A nanobody modelled against a streptococcal integral membrane protein

The surface the binder covers consists of helical segments and adjoining loops in the N-terminal half of the target sequence. The target is an integral membrane protein from Streptococcus, possibly represented here by a single domain, and the binder is a 119-residue nanobody. All structures and outcomes below are computed, and none has been tested experimentally.

Target sequence: MSQIDLQKLTKKNQEFIHIATQQFLKDGKTDAEIKAVFEEVLPKILEEQAKGTTARSLYGAPTHWAHSFTVKEQYEKSIQKKMMIQNS

Starting binder: QVQLQESGGGLVQAGGSLRLSCAASGITLSGNRMAWYRQTPGKQRERIAIILSFGIEFYVDSVKGRFTISRDDAKNTMYLQMNSLIPEDTAVYYCNLRRGDGEDAENFWGRGTQVTVSS

Modelled complex:
Amino acid sequence: MSQIDLQKLTKKNQEFIHIATQQFLKDGKTDAEIKAVFEEVLPKILEEQAKGTTARSLYGAPTHWAHSFTVKEQYEKSIQKKMMIQNS
Amino acid sequence: QVQLQESGGGLVQAGGSLRLSCAASGITLSGNRMAWYRQTPGKQRERIAIILSFGIEFYVDSVKGRFTISRDDAKNTMYLQMNSLIPEDTAVYYCNLRRGDGEDAENFWGRGTQVTVSS
Repeated sequence: MSQIDLQKLTKKNQEFIHIATQQFLKDGKTDAEIKAVFEEVLPKILEEQAKGTTARSLYGAPTHWAHSFTVKEQYEKSIQKKMMIQNS
Repeated sequence: QVQLQESGGGLVQAGGSLRLSCAASGITLSGNRMAWYRQTPGKQRERIAIILSFGIEFYVDSVKGRFTISRDDAKNTMYLQMNSLIPEDTAVYYCNLRRGDGEDAENFWGRGTQVTVSS
């Protein structure tokens, strides 16, 4: 699938996705990584949108939400590096 | 063999419009990241507009609201609509296609097309 179907989103949710994508790019995420995140969460965003709930309401500020994926990844890498040093 | 060919450049008065085209052969545009860059003498190429492999677009502040990147998958062609042109937009414009992601990504470039905006 080469494109995410943004046409189904409200304007507020499109803005959420756009701002989150910008933060992912700033954090060095690849197109494939960003697309994978959105493929996982778009079904929930669409379901809640139909109920009148915005993605911002669901996940908080888009920059903070997007950046949290990088914070988690950096933490996991630091733990793995520490374990390798202790085991060698 | 992947080839990219720009067209639509030229001389235009300030306030005018141009539409640049980038026709691709040897590769399908769909699913790949595409961008427009520009370069003035003595400076590095600047990426001014990008469309991600999944269709989201970004622009640098200096062109935001004036330039629009688009892609026609049926024609295998990318466009840059350039409105409200100013002399500072004078540059050689290059299209770029990135195949793949990360460290193994391949970048393909067109030969460039000159855009000159007169006051």

Residues are numbered sequentially along each chain, without an antibody numbering scheme. In the starting model, the binder's CDR2 lies against the target's nonpolar side chains, while R33 in CDR1 and R98 in CDR3 form salt bridges with target D31. Mutations are always in the binder. Each candidate is compared with the reference, the best design so far, which is initially the starting binder.

When it comes to F54L, predicted binding gets much worse. In the reference, this CDR2 phenylalanine sits among target I4, D31, I34, K35 and F38, and its backbone hydrogen-bonds to that of I4. With leucine, no reliable complex emerges. Leucine is also hydrophobic, so the site probably depends on the size and flat shape of the ring.

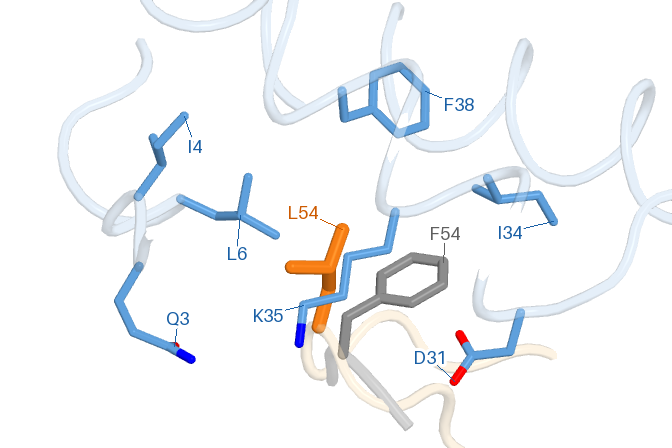
F54L beside target I4, D31, I34, K35 and F38, with the old side chain in gray, the new one in orange and target residues in blue. The close-ups each come from a single predicted structure, whose polar contacts are dashed; the description keeps to bonds found in a majority of the models.

Computationally, the candidate carrying L52H, F54L and F58T compares very unfavorably with the reference. Binder L52 normally rests on target L25 and D31, and F58 on H18, T21, Q22 and L25. The altered CDR2 cannot be placed with confidence. Since F54L does as much alone, little can be learned about the other mutations.

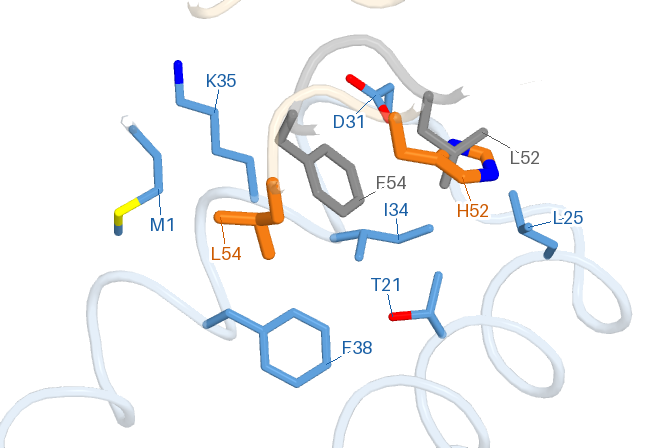
F54L and L52H near target T21, L25, D31, I34, K35 and F38.

The binder is next altered by S30G and D101E, and its predicted grip stays about the same. In CDR1, glycine gives up only a marginal contact with target S2. In CDR3, glutamate keeps the aspartate's hydrogen bonds to the backbone of target D31 and A32 and adds another to T30. Its negative charge remains close to D31, however, and binder R98 loses its salt bridge. Gains and losses may cancel, and neither mutation is kept.

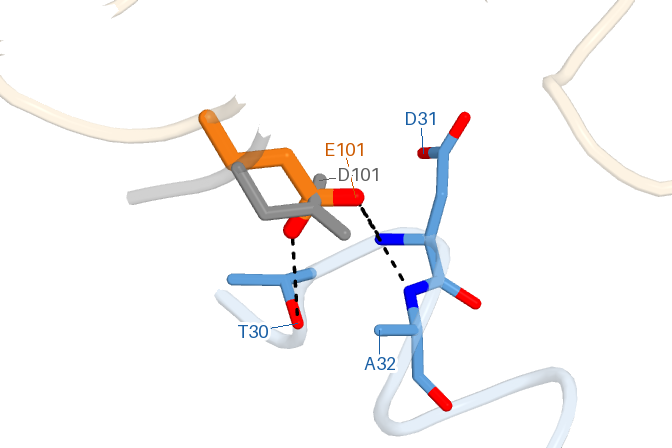
D101E with target T30, D31 and A32.

The S53H variant is expected to bind far more weakly. This CDR2 serine hydrogen-bonds to target D31 through both backbone and side chain, whereas histidine leaves the binding position uncertain. A bulky ring probably cannot fit where the small hydroxyl meets the carboxylate.

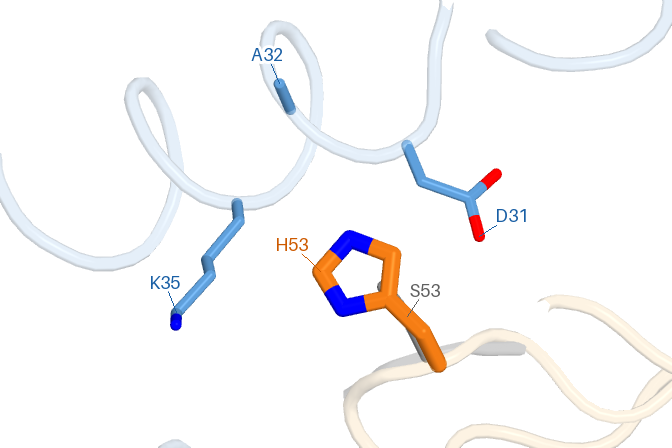
S53H with target D31, A32 and K35.

With E57I, predicted binding gets better. The CDR2 glutamate makes a backbone hydrogen bond to target H18, which the isoleucine only grazes. The gains lie elsewhere: binder S53 and R71 hydrogen-bond to target Q3, and binder I56 reaches F38. Isoleucine favors an extended backbone and may reposition the loop, though its own contacts do not explain the improvement. This candidate becomes the reference.

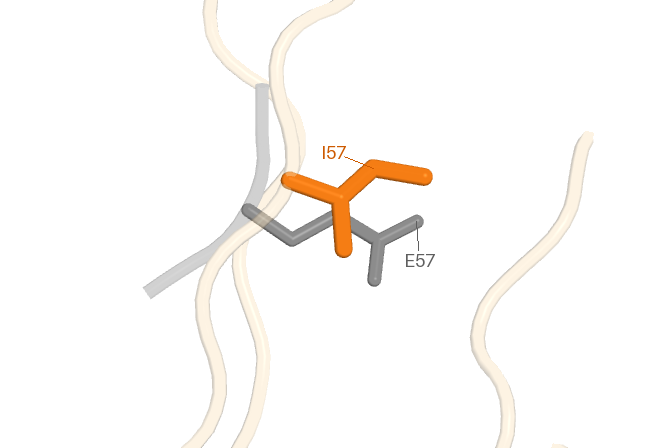
E57I, with no target residue near enough to be drawn.

In the calculations, the binder carrying F54Y falls far below the reference. Tyrosine retains the ring that lies against target I4, I34 and F38, yet no dependable complex forms. The added hydroxyl may be too long or too polar for this largely hydrophobic pocket. Together with F54L, this suggests a close fit to phenylalanine.

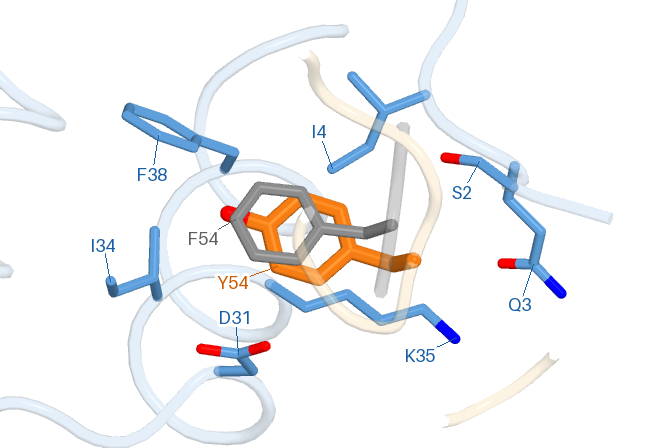
F54Y with target I4, D31, I34, K35 and F38.

The binder is altered by L52S, and its modelled grip loosens sharply. Leucine covers target L25 and the side of D31, while the serine version finds no settled position. A short polar side chain presumably leaves that surface uncovered.

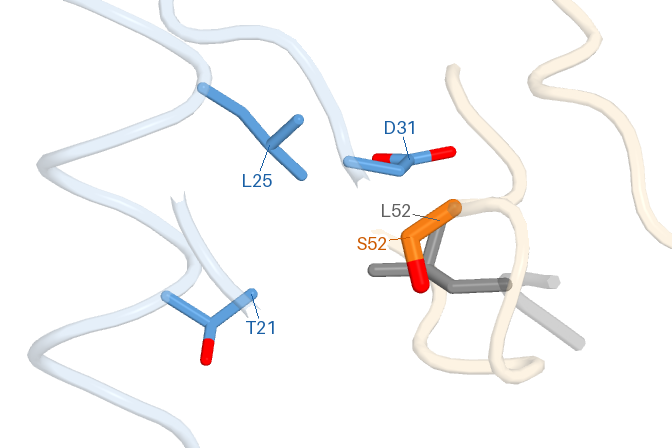
L52S with target T21, L25 and D31.

The variant combining G55Q, I56T and F58Q is predicted to bind much less well. In the reference, binder G55 brushes target Q3, I56 meets L6 and F38, and F58 lies along H18, T21 and Q22. The candidate has no trustworthy binding mode. Lost hydrophobic surface or lost glycine flexibility could be responsible, but the effects cannot be separated.

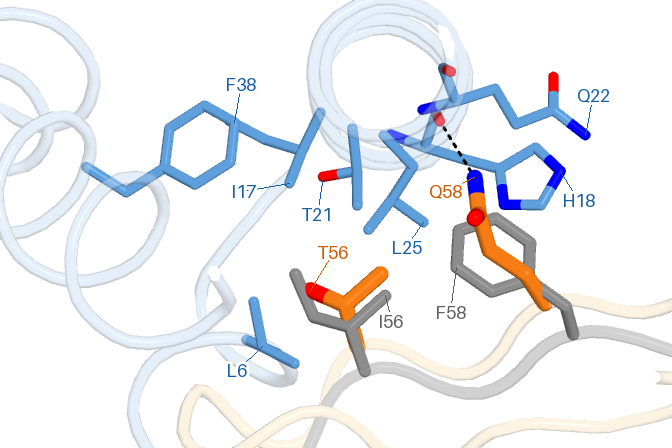
I56T and F58Q with target L6, H18, T21, Q22 and F38.

As for R33Q with D104T, predicted binding improves. Glutamine replaces the salt bridge to target D31 with a neutral hydrogen bond, and CDR3 position 104 has no lasting target contact before or after. CDR2 shifts, with F54 gaining target T21 and I56 gaining I17 and H18, while L52 leaves L25 and S53 loses some contact with Q3 and D31. Neither mutation can be credited alone, and both enter the reference.

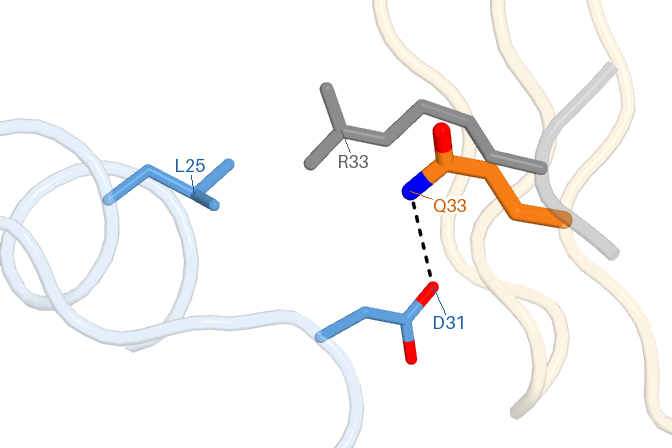
R33Q with target L25 and D31.

Computationally, the candidate carrying S53N and F54H binds far less favorably than the reference. The serine's hydrogen bonds to target D31 and the phenylalanine's packing give way to an uncertain placement. Asparagine is larger than serine, and histidine is more polar than phenylalanine, so either could disturb the fit.

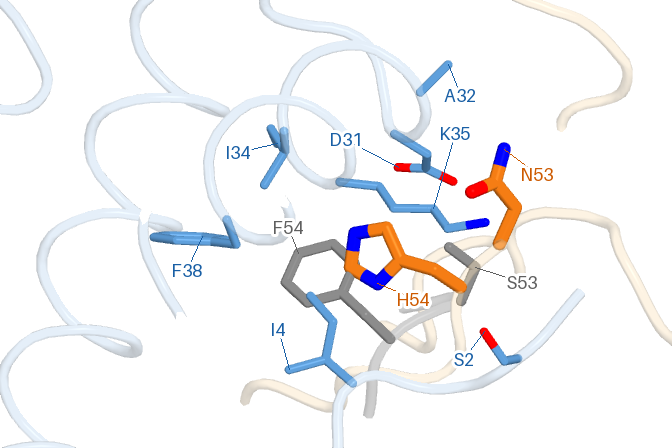
F54H and S53N with target I4, D31, I34, K35 and F38.

The binder is then altered by S53T and F54H, which greatly weakens its predicted hold. Threonine preserves a hydroxyl that could meet target D31, but no convincing complex results. The shared F54H is a plausible cause, although threonine's extra methyl group may also interfere.

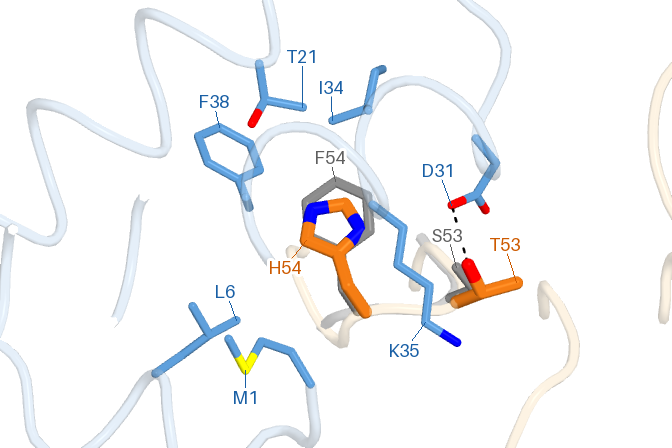
F54H and S53T with target T21, D31, I34, K35 and F38.

The G100R variant is computed to bind far worse. The CDR3 glycine has no persistent target contact, whereas arginine lies against target T30 and A32. Meanwhile, binder D101 loses its hydrogen bond and packing with T30, and binder Q33 loses its hydrogen bond to D31. In this background, the arginine appears to displace more useful interactions, and it is not kept.

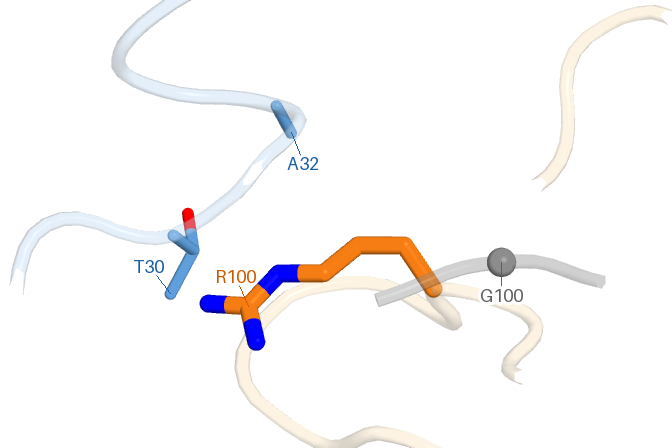
G100R with target T30 and A32.

Turning to I56L, predicted binding gets worse. Both isomers touch target L6, I17, H18 and T21, so the contacts do not account for the difference. Isoleucine's branching near the backbone may suit the loop better.

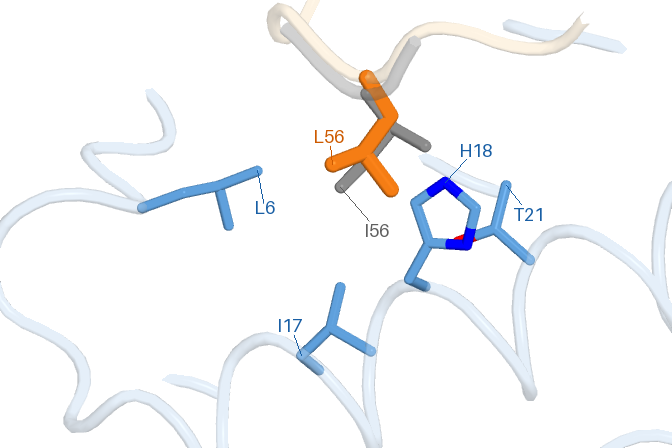
I56L with target L6, I17, H18 and T21.

In the model, the binder carrying S53N, F54H and D101L compares very poorly with the reference. Leucine cannot reproduce the side-chain hydrogen bonding of D101, which meets target T30, and the complex is poorly defined. The CDR2 pair already has this effect, so the contribution of D101L is unknown.

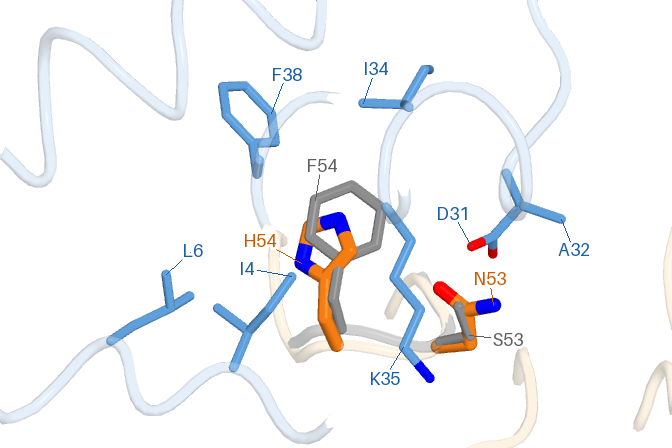
F54H and S53N, overlaid on the reference pose, with target I4, D31, I34, K35 and F38.

The binder is altered by S53K, and its computed grip becomes much weaker. Lysine could in principle pair with target D31, as the serine does through hydrogen bonds, but the binder cannot be placed reliably. As with histidine, size is the likely obstacle, and nearby target K35 may add repulsion.

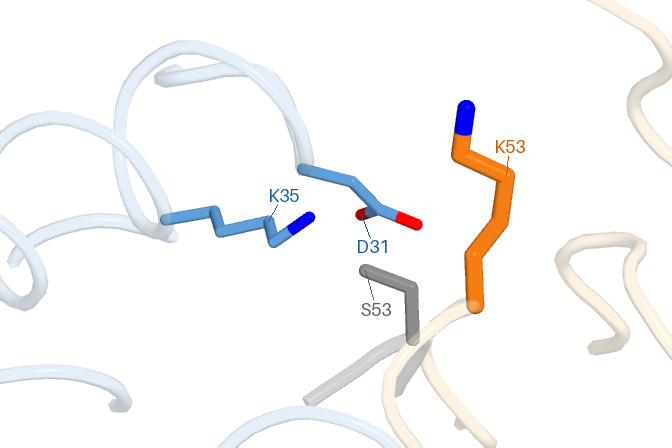
S53K with target D31 and K35.

The variant with Q33R, F58N and G100R is predicted to bind better. R33 restores the salt bridge to target D31. N58 stays against H18, T21, Q22 and L25 and adds a hydrogen bond to the H18 backbone, which a phenyl ring cannot make. R100 now has no stable target contact, suggesting that its earlier cost depends on context. Binder I50, L52 and S53 gain packing on target L25, I34 and D31, respectively, while F54 leaves T21 and F38, and I56 leaves I17. The credit cannot be divided, and all three mutations pass into the reference.

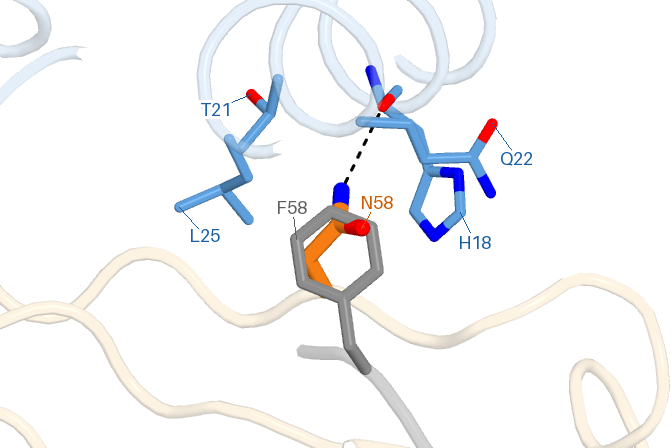
F58N with target H18, T21, Q22 and L25.

With L52K and S53R, predicted binding gets far worse. Long cationic side chains replace the leucine touching target D31 and I34 and the serine bonded to D31, and no credible complex remains. Crowding probably outweighs any attraction to the aspartate, consistent with S53K.

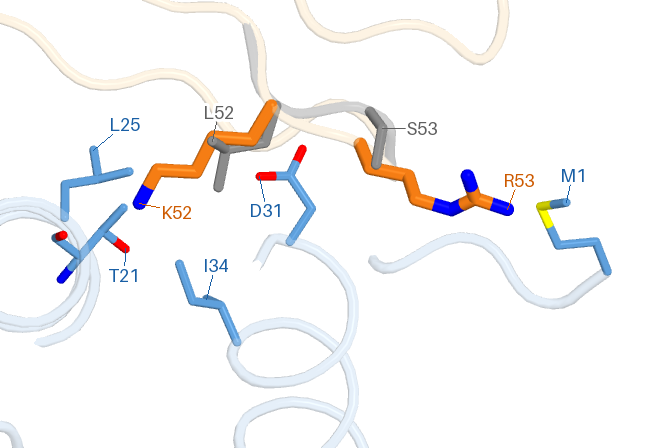
S53R and L52K, overlaid on the reference pose, with target T21, L25, D31 and I34.

The best design overall therefore carries E57I, F58N, G100R and D104T, with position 33 back to arginine. It is predicted to bind far better than the starting binder, and its interface is modelled with confidence.

Final binder: QVQLQESGGGLVQAGGSLRLSCAASGITLSGNRMAWYRQTPGKQRERIAIILSFGIINYVDSVKGRFTISRDDAKNTMYLQMNSLIPEDTAVYYCNLRRRDGETAENFWGRGTQVTVSS

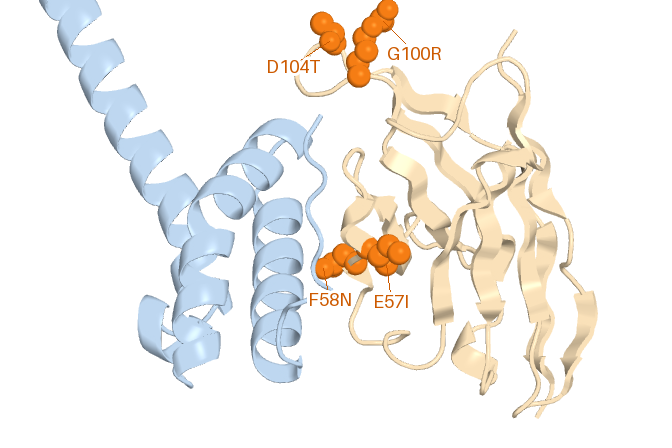
The final complex, with the target in pale blue, the binder in pale orange and side chains that differ from the start as orange spheres.

The predictions favor a binder that surrounds target D31 with polar partners and covers the neighboring hydrophobic surface. Binder S53 supplies a small hydroxyl, R33 and R98 supply positive charge, though glutamine is accommodated at 33, and D101 hydrogen-bonds to the backbone of target D31 and A32. The nonpolar side calls for phenylalanine at 54 against target I4, I34 and K35, leucine at 52 against I34, and isoleucine at 56 against I4, L6 and F38, with I50 covering L25. Isoleucine is preferred to glutamate at 57, apparently for indirect reasons. Along the helix bearing target H18 and Q22, the final model uses hydrogen bonds from binder N58, the Y59 backbone and framework D61, while framework K64 pairs with target E15.

The predictions disfavor bulky residues at 53, even positively charged ones, a small polar residue at 52, leucine at 56, and every replacement tried for F54. Arginine at 100 is disfavored alone and accepted only alongside R33 and N58.